The site on this bacterial YbjN domain-containing protein is a stretch of strands and loops crowded with carboxylates and dotted with tyrosines. Covering it strips water from charged and polar groups, a cost that any binder has to repay.

Target sequence: MKGLSKGSLFFCALLSAAAGPAFADALIDATKPERLYEIARGFGSAELDKDSQGDPRITGRIEGTKYGIYFYGCVKGADCDDIQFSASWSGPKVSLEKINDWNRTKRFGKAYLDKDGDPNLEMEVNLDYGVSAKNIEDSFNWWTKALKEYKKVVLEE

Starting minibinder, 70 residues: MTLRFVEANPLYALKYEQILEVAAELMEKYADSGLSPSDLRRKAFHETVEIFPEFYKVVKVAFRMIRAQQ

Predicted complex (target, then binder):
């Protein structure tokens, strides 16, 4: 005759209170730089600030190597669409042949020499319409690998 | 918003072409500024949005296409 037990009521209340699937499966995009910042802190030190144009920027270190994350498509410092991982070095002398060989043979990271002749590595990630947190973490894994390989084969460290 | 959606909408297609012209002029204006290509594109983007504030989504589409071509 008691169709409701403490376990049944407690179970129903937990189900009602557990709207959590939306939180567990929430997509991440570039409109939430704080989420990207928290993920970056899992890979090393990181700081979130604004660049000289008022766009969000993350600066950090992965295994001692300095890098930045720049945000693109931002309107008044918000509502950004995608990001670019970026690193540059002042001092190393790198030939255009090494830059070209990197770009011919590596899947991740575009290399170039800037106007001062300094080597750069960049990796664009489209985040429009959102991706999983795990997808973002894997982009950081690829960036970490690209940084380490670039230092080894292009910068000869 | 996608380029396909922009091209299918006559008003957006017209604004898209106007935006490309303004963007090209701004990028030419800043060509000798010493800015990196990325910083130059972001500066041109911000100024283009100021010129076409009600069409900022079309400006985003235009600048995605500009970046993809570089």
């Amino acid at each position: 005759m008691k169709g409701l037990s403490k376990g049944s009521l407690f179970f129903c209340a937990l189900l009602s209170a557990a709207a959590g699937p939306a939180f567990a499966d929430a997509l991440i995009d570039a409109t939430k730089p704080e989420r990207l910042y928290e993920i970056a802190r899992g890979f090393g030190s990181a700081e979130l600030d604004k660049d000289s144009q008022g766009d969000p920027r993350i600066t950090g270190r992965i295994e001692g190597t300095k890098y930045g994350i720049y945000f693109y498509g931002c309107v008044k410092g918000a509502d950004c669409d995608d990001i670019q991982f970026s690193a540059s070095w002042s001092g190393p002398k790198v030939s255009l042949e090494k830059i070209n060989d990197w770009n011919r043979t590596k899947r991740f990271g575009k290399a170039y020499l800037d106007k001062d002749g300094d080597p750069n590595l960049e990796m664009e990630v489209n985040l429009d319409y959102g991706v999983s947190a795990k997808n973002i973490e894997d982009s950081f894994n690829w960036w970490t690998k690209a940084l380490k390989e670039y230092k080894k084969v292009v910068l000869e460290e | 918003m996608t380029l396909r959606f922009v091209e299918a909408n006559p008003l957006y297609a017209l604004k898209y072409e106007q935006i490309l012209e303004v963007a090209a002029e701004l990028m030419e204006k800043y060509a000798d500024s010493g800015l990196s290509p990325s910083d130059l594109r972001r500066k041109a983007f911000h100024e283009t949005v100021e010129i076409f504030p009600e069409f900022y989504k079309v400006v985003k589409v235009a600048f995605r296409m500009i970046r993809a071509q570089q």

All structures here are computed, so every effect on binding is a prediction rather than a measurement. Each trial edits the best design so far, called the reference. The starting binder meets the target mainly through helices 3 and 4.

## Trial 1: Position 42

The predicted verdict on Arg42→Lys is an improved binder, and it becomes the reference. On helix 3, lysine keeps arginine's salt bridges to target Asp51 and Asp55 and its contact with Tyr72. It adds packing against target Gln53 and Asp55 and a hydrogen bond to the Phe71 backbone, suggesting that the compact ammonium group fits better.

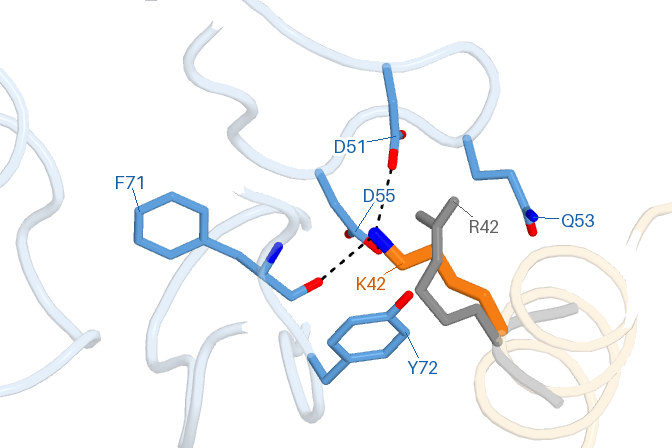
Arg42→Lys, with the old side chain gray, the new one orange, and target Asp51, Gln53, Asp55, Phe71 and Tyr72 blue. In every panel, a dashed line is a polar contact in that particular model; the text goes by what most predictions agree on, which may be fewer bonds.

## Trial 2: Position 38

Ser38→Gln makes essentially no difference to predicted binding, so serine stays. Both side chains reach from helix 3 to touch target Tyr72 and hydrogen-bond to it. Glutamine's extra length finds no new partner.

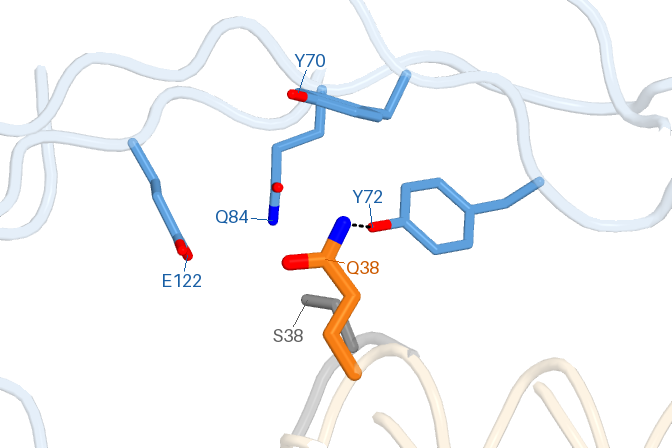
Ser38→Gln beside target Tyr70, Tyr72, Gln84 and Glu122.

## Trial 3: Position 38

The Ser38→Arg variant is expected to bind more readily than the reference, and replaces it. Arginine retains the contacts with target Tyr72, lies against Tyr70, hydrogen-bonds to Gln84 and Ser86, and pairs with Glu122. This network apparently outweighs binder Lys42's lost packing against target Asp55.

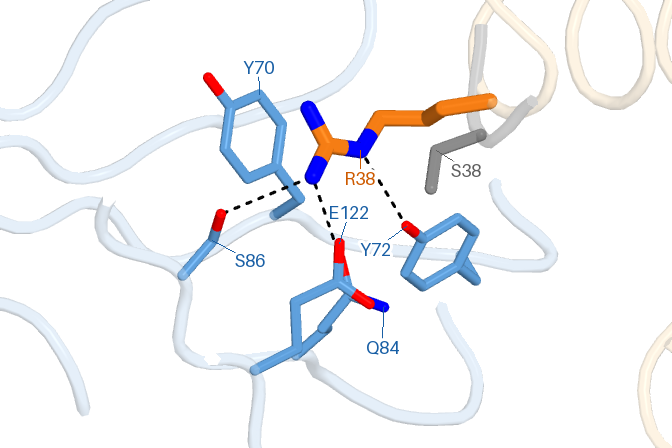
Ser38→Arg among target Tyr70, Tyr72, Gln84, Ser86 and Glu122.

## Trial 4: Positions 5 and 45

Together, Phe5→Glu and Phe45→Tyr push predicted binding upward, and both carry forward. On helix 3, Phe45 rests against target Gly73, whereas tyrosine covers Gly73 and Cys74 and hydrogen-bonds to both backbones. On helix 1, Glu5 grazes target Tyr129, where phenylalanine has no lasting contact. This trial cannot divide the credit.

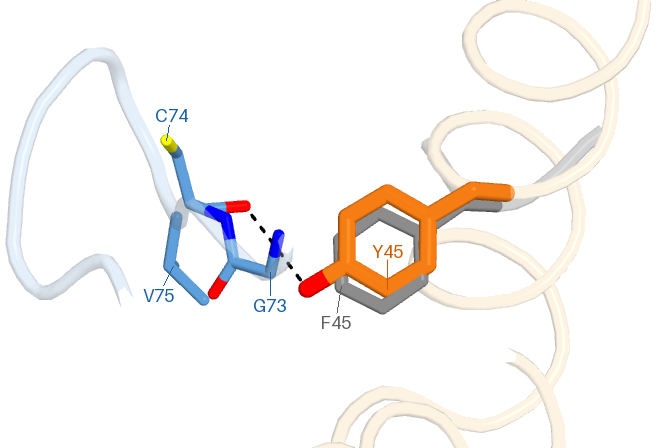
Phe45→Tyr beside target Gly73, Cys74 and Val75.

## Trial 5: Position 60

Lys60→Gln underperforms the reference in predicted binding and is dropped. On helix 4, glutamine preserves the hydrogen bonds to the target's Gly73 and Asp79 backbones, but loses the salt bridges to Asp79 and Asp81 and the packing against Asp81. Charge seems to matter here, and a new bridge from binder Arg67 to target Asp81 does not compensate.

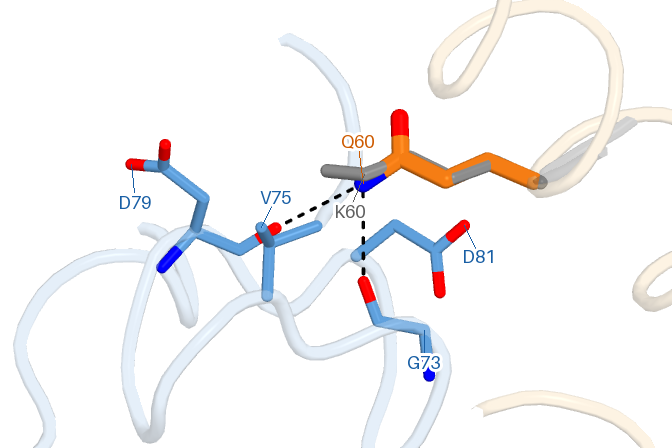
Lys60→Gln near target Gly73, Asp79 and Asp81.

## Trial 6: Position 64

For Arg64→Pro, the computed verdict is an equivalent binder, and arginine stays. Proline gives up salt bridges to target Asp82 and Asp128 and a hydrogen bond to Asn126, while binder Arg38 and Arg67 also lose contacts. The contacts do not explain why this costs so little.

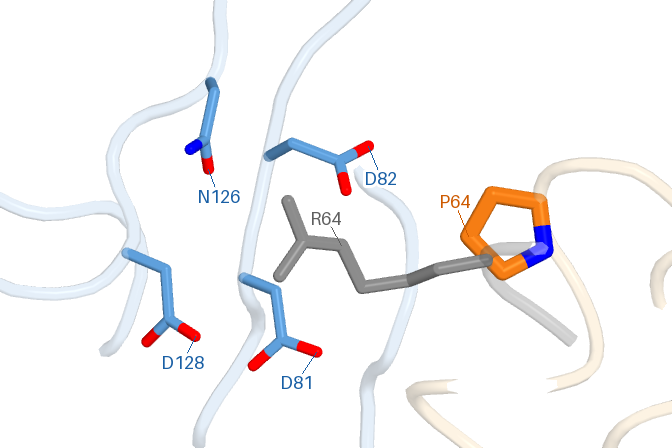
Arg64→Pro near target Asp82, Asn126 and Asp128.

## Trial 7: Position 56

Tyr56→Pro is predicted to impair binding and is set aside. Tyrosine's packing against target Val75 disappears, as does the bridge from binder Lys60 to target Asp79. Proline, lacking a backbone NH, may also distort helix 4.

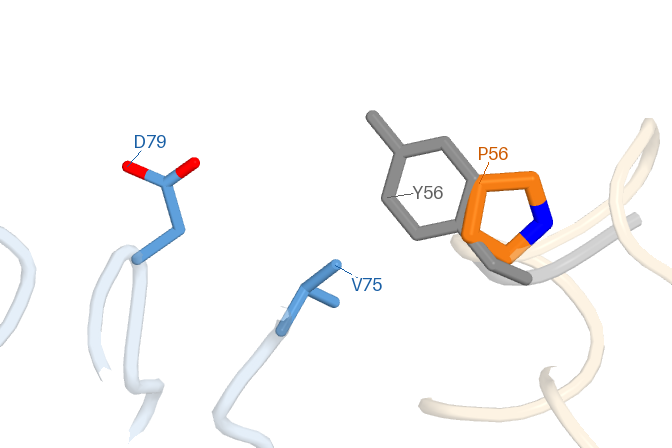
Tyr56→Pro beside target Val75 and Asp79.

## Trial 8: Positions 45 and 60

With Tyr45→Phe and Lys60→Leu, the binder is expected to associate far less readily than the reference, and neither edit is kept. No reliable bound arrangement emerges. The edits remove a hydroxyl and a charge from two residues that hold the target loop around Gly73, a plausible cause, though their shares are unknown.

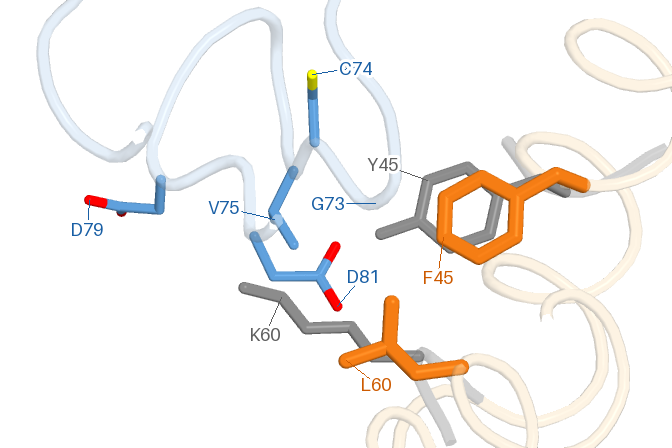
Tyr45→Phe and Lys60→Leu with target Gly73, Cys74, Asp79 and Asp81.

## Trial 9: Position 45

Tyr45→Trp pushes modeled binding downward, so tyrosine remains. Tryptophan still covers target Gly73 and Cys74 but hydrogen-bonds only to the Cys74 backbone, and binder Lys60 loses its bridge to target Asp79. The larger ring probably matches this loop less closely.

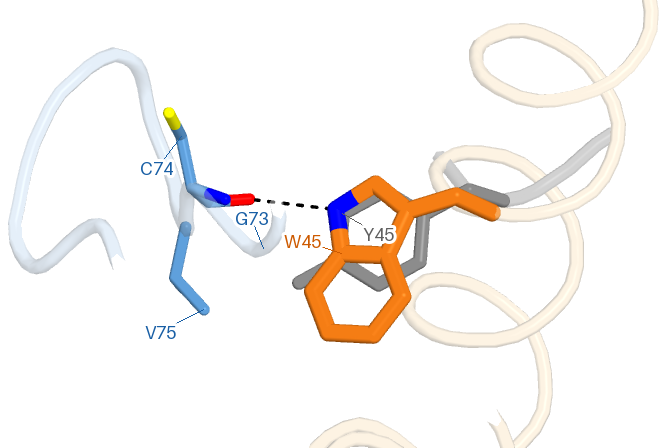
Tyr45→Trp beside target Gly73, Cys74 and Val75.

## Trial 10: Position 38

Arg38→Leu falls far short of the reference in predicted binding and is discarded. Leucine keeps only the packing against target Tyr72, forfeiting Tyr70, the hydrogen bonds and the Glu122 bridge. Binder Asp39 also loses its hydrogen bond to target Ser52. Nonpolar contact alone appears insufficient.

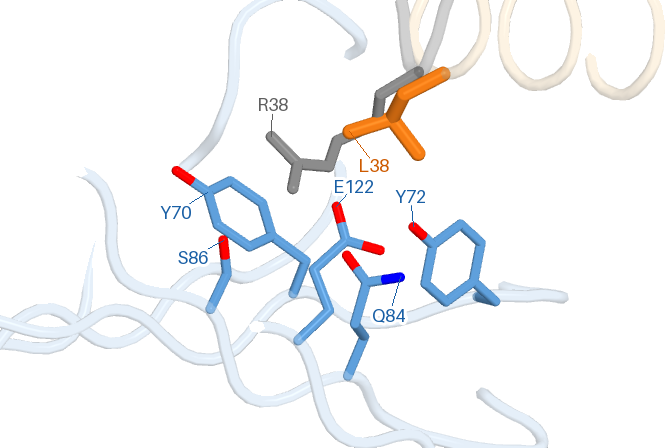
Arg38→Leu among target Tyr70, Tyr72, Gln84, Ser86 and Glu122.

## Trial 11: Position 38

The predicted verdict on Arg38→Trp is an impaired binder, and arginine stays. Tryptophan trades arginine's network for packing against target Tyr112 and Glu122 and a hydrogen bond to Glu122, which may explain why it suffers less than leucine. Binder Asp39 releases target Ser52, and binder Arg64 shifts from target Asp82 and Asn126 to Asp81.

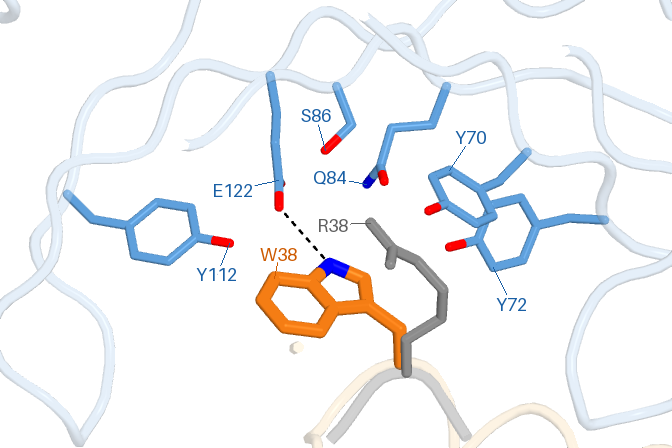
Arg38→Trp among target Tyr70, Tyr72, Tyr112 and Glu122.

## Trial 12: Position 67

Arg67→Lys is predicted to improve binding and joins the reference. In the binder's terminal loop, arginine touches target Tyr72 and pairs with Asp82, whereas lysine pairs with target Glu122. It also approaches the like charge of target Lys110, so the contacts only partly explain the gain.

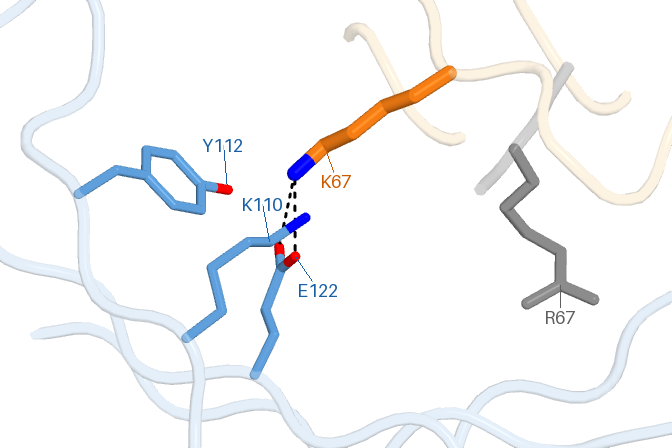
Arg67→Lys, with the old binder laid onto the new pose, near target Lys110, Tyr112 and Glu122.

## Trial 13: Position 46

The His46→Met variant is expected to bind far less readily than the reference and is dropped. On helix 3, histidine sits against target Asp55 and hydrogen-bonds to it. With methionine, the binder cannot be placed with confidence, possibly because that side chain has no donor for the carboxylate.

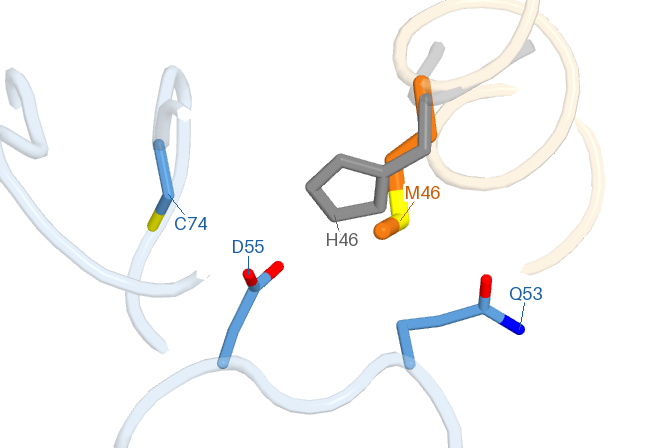
His46→Met near target Gln53, Asp55 and Cys74.

## Trial 14: Positions 56 and 67

Combined, Tyr56→Lys and Lys67→Arg push predicted binding downward, leaving the reference unchanged. Lys56 only brushes target Val75, Arg67 exchanges the bridge to target Glu122 for contact with Tyr72, and binder Tyr45 loses its packing against target Cys74. Since the second edit undoes an earlier gain, the cost of Lys56 itself is uncertain.

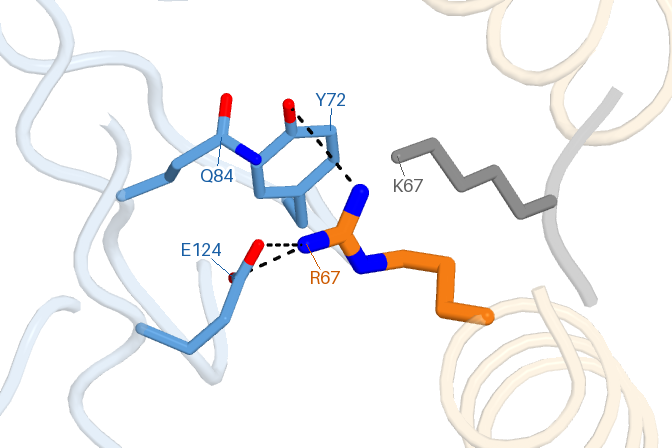
Lys67→Arg, with the old binder laid onto the new pose, near target Tyr72, Gln84 and Glu124.

## Trial 15: Position 60

Lys60→Arg roughly matches the reference in computed binding, so lysine stays. Arginine holds target Gly73 and Asp79 but releases Asp81. Binder Gln70 gains contact with target Lys115, while binder Tyr45 loses packing against target Cys74. Set beside glutamine, this suggests that charge matters more here than exact shape.

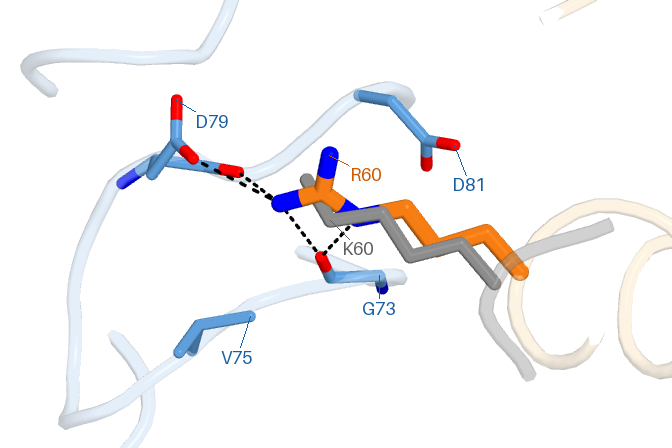
Lys60→Arg near target Gly73, Asp79 and Asp81.

## Trial 16: Position 42

For Lys42→Thr, the modeled verdict is a greatly impaired binder, and lysine remains. Threonine touches only target Gln53, losing Asp51, Asp55, Phe71 and Tyr72, and neighboring helix 3 contacts rearrange. It is probably too short for this site, and it has no charge to offer the aspartates.

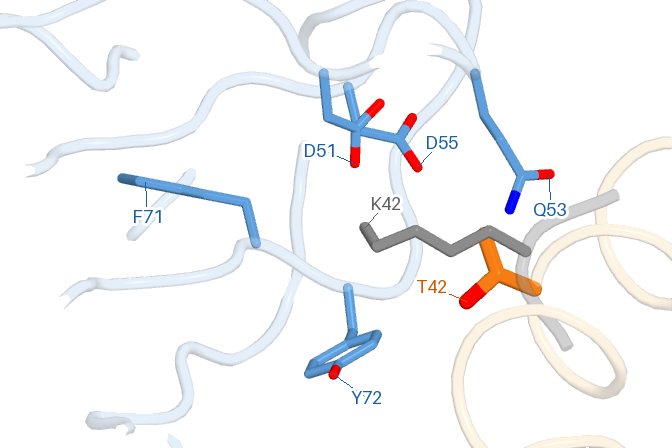
Lys42→Thr among target Asp51, Gln53, Asp55, Phe71 and Tyr72.

## Trial 17: Position 38

Arg38→Leu, now alongside binder Lys67, is predicted to impair binding severely and is again discarded. Leucine merely skims target Tyr72, Gln84 and Glu122. Arginine has no Glu122 bridge in this reference, so the penalty more likely reflects its lost hydrogen bonds to target Tyr72, Gln84 and Ser86 and its packing against Tyr70.

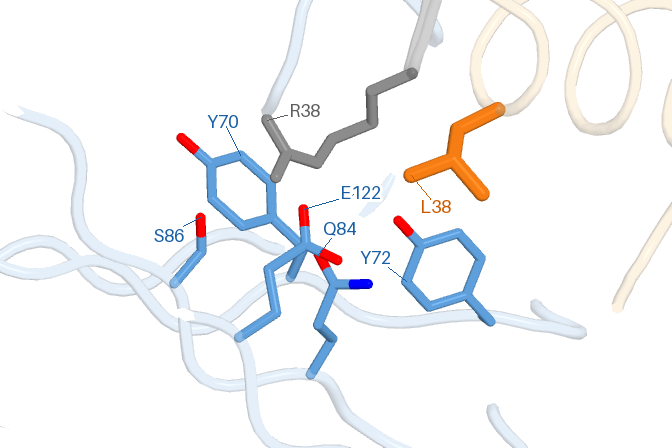
Arg38→Leu beside target Tyr70, Tyr72, Gln84, Ser86 and Glu122.

## Trial 18: Position 5

Glu5→Phe pushes predicted binding sharply downward, so glutamate stays. This isolates one edit from trial 4 and shows that Glu5 matters in the present reference. Only a faint touch on target Tyr129 is lost, so the contacts do not account for the size of the effect.

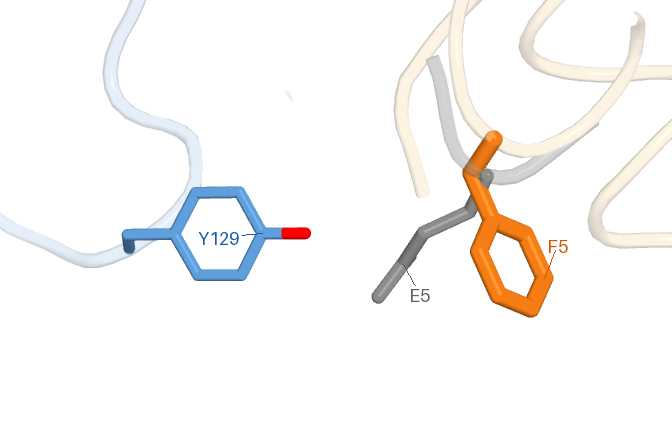
Glu5→Phe near target Tyr129.

## The resulting design

The best design is the one from trial 12, predicted to bind far better than the start. It carries Phe5→Glu, Ser38→Arg, Arg42→Lys, Phe45→Tyr and Arg67→Lys.

Final sequence: MTLREVEANPLYALKYEQILEVAAELMEKYADSGLSPRDLRKKAYHETVEIFPEFYKVVKVAFRMIKAQQ

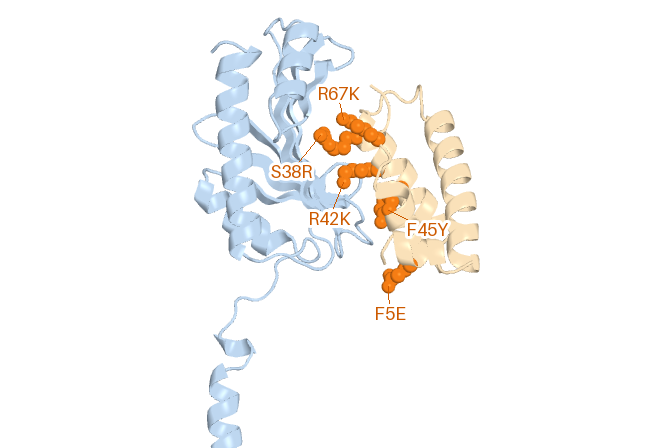
The whole final complex, with the target pale blue, the binder pale orange, and side chains that differ from the start as orange spheres.

## What the target wants

The predictions favor well-placed positive charges and hydrogen-bond donors, chiefly on helix 3. Binder Arg38 spans target Tyr70, Tyr72, Gln84 and Ser86. Binder Lys42 pairs with target Asp51 and Asp55, and binder His46 also engages that second aspartate. At position 45, tyrosine bonds to the target's Gly73 and Cys74 backbones and beats tryptophan, although its advantage over phenylalanine is never tested alone.

Elsewhere on the binder, they favor lysine or arginine at 60, lysine over arginine at 67, glutamate over phenylalanine at 5, and keeping Tyr56 against target Val75. Binder Arg64 appears dispensable despite its salt bridges. The predictions argue against leucine or tryptophan at 38, a short neutral residue at 42, methionine at 46, proline at 56, and removing the charge at 60.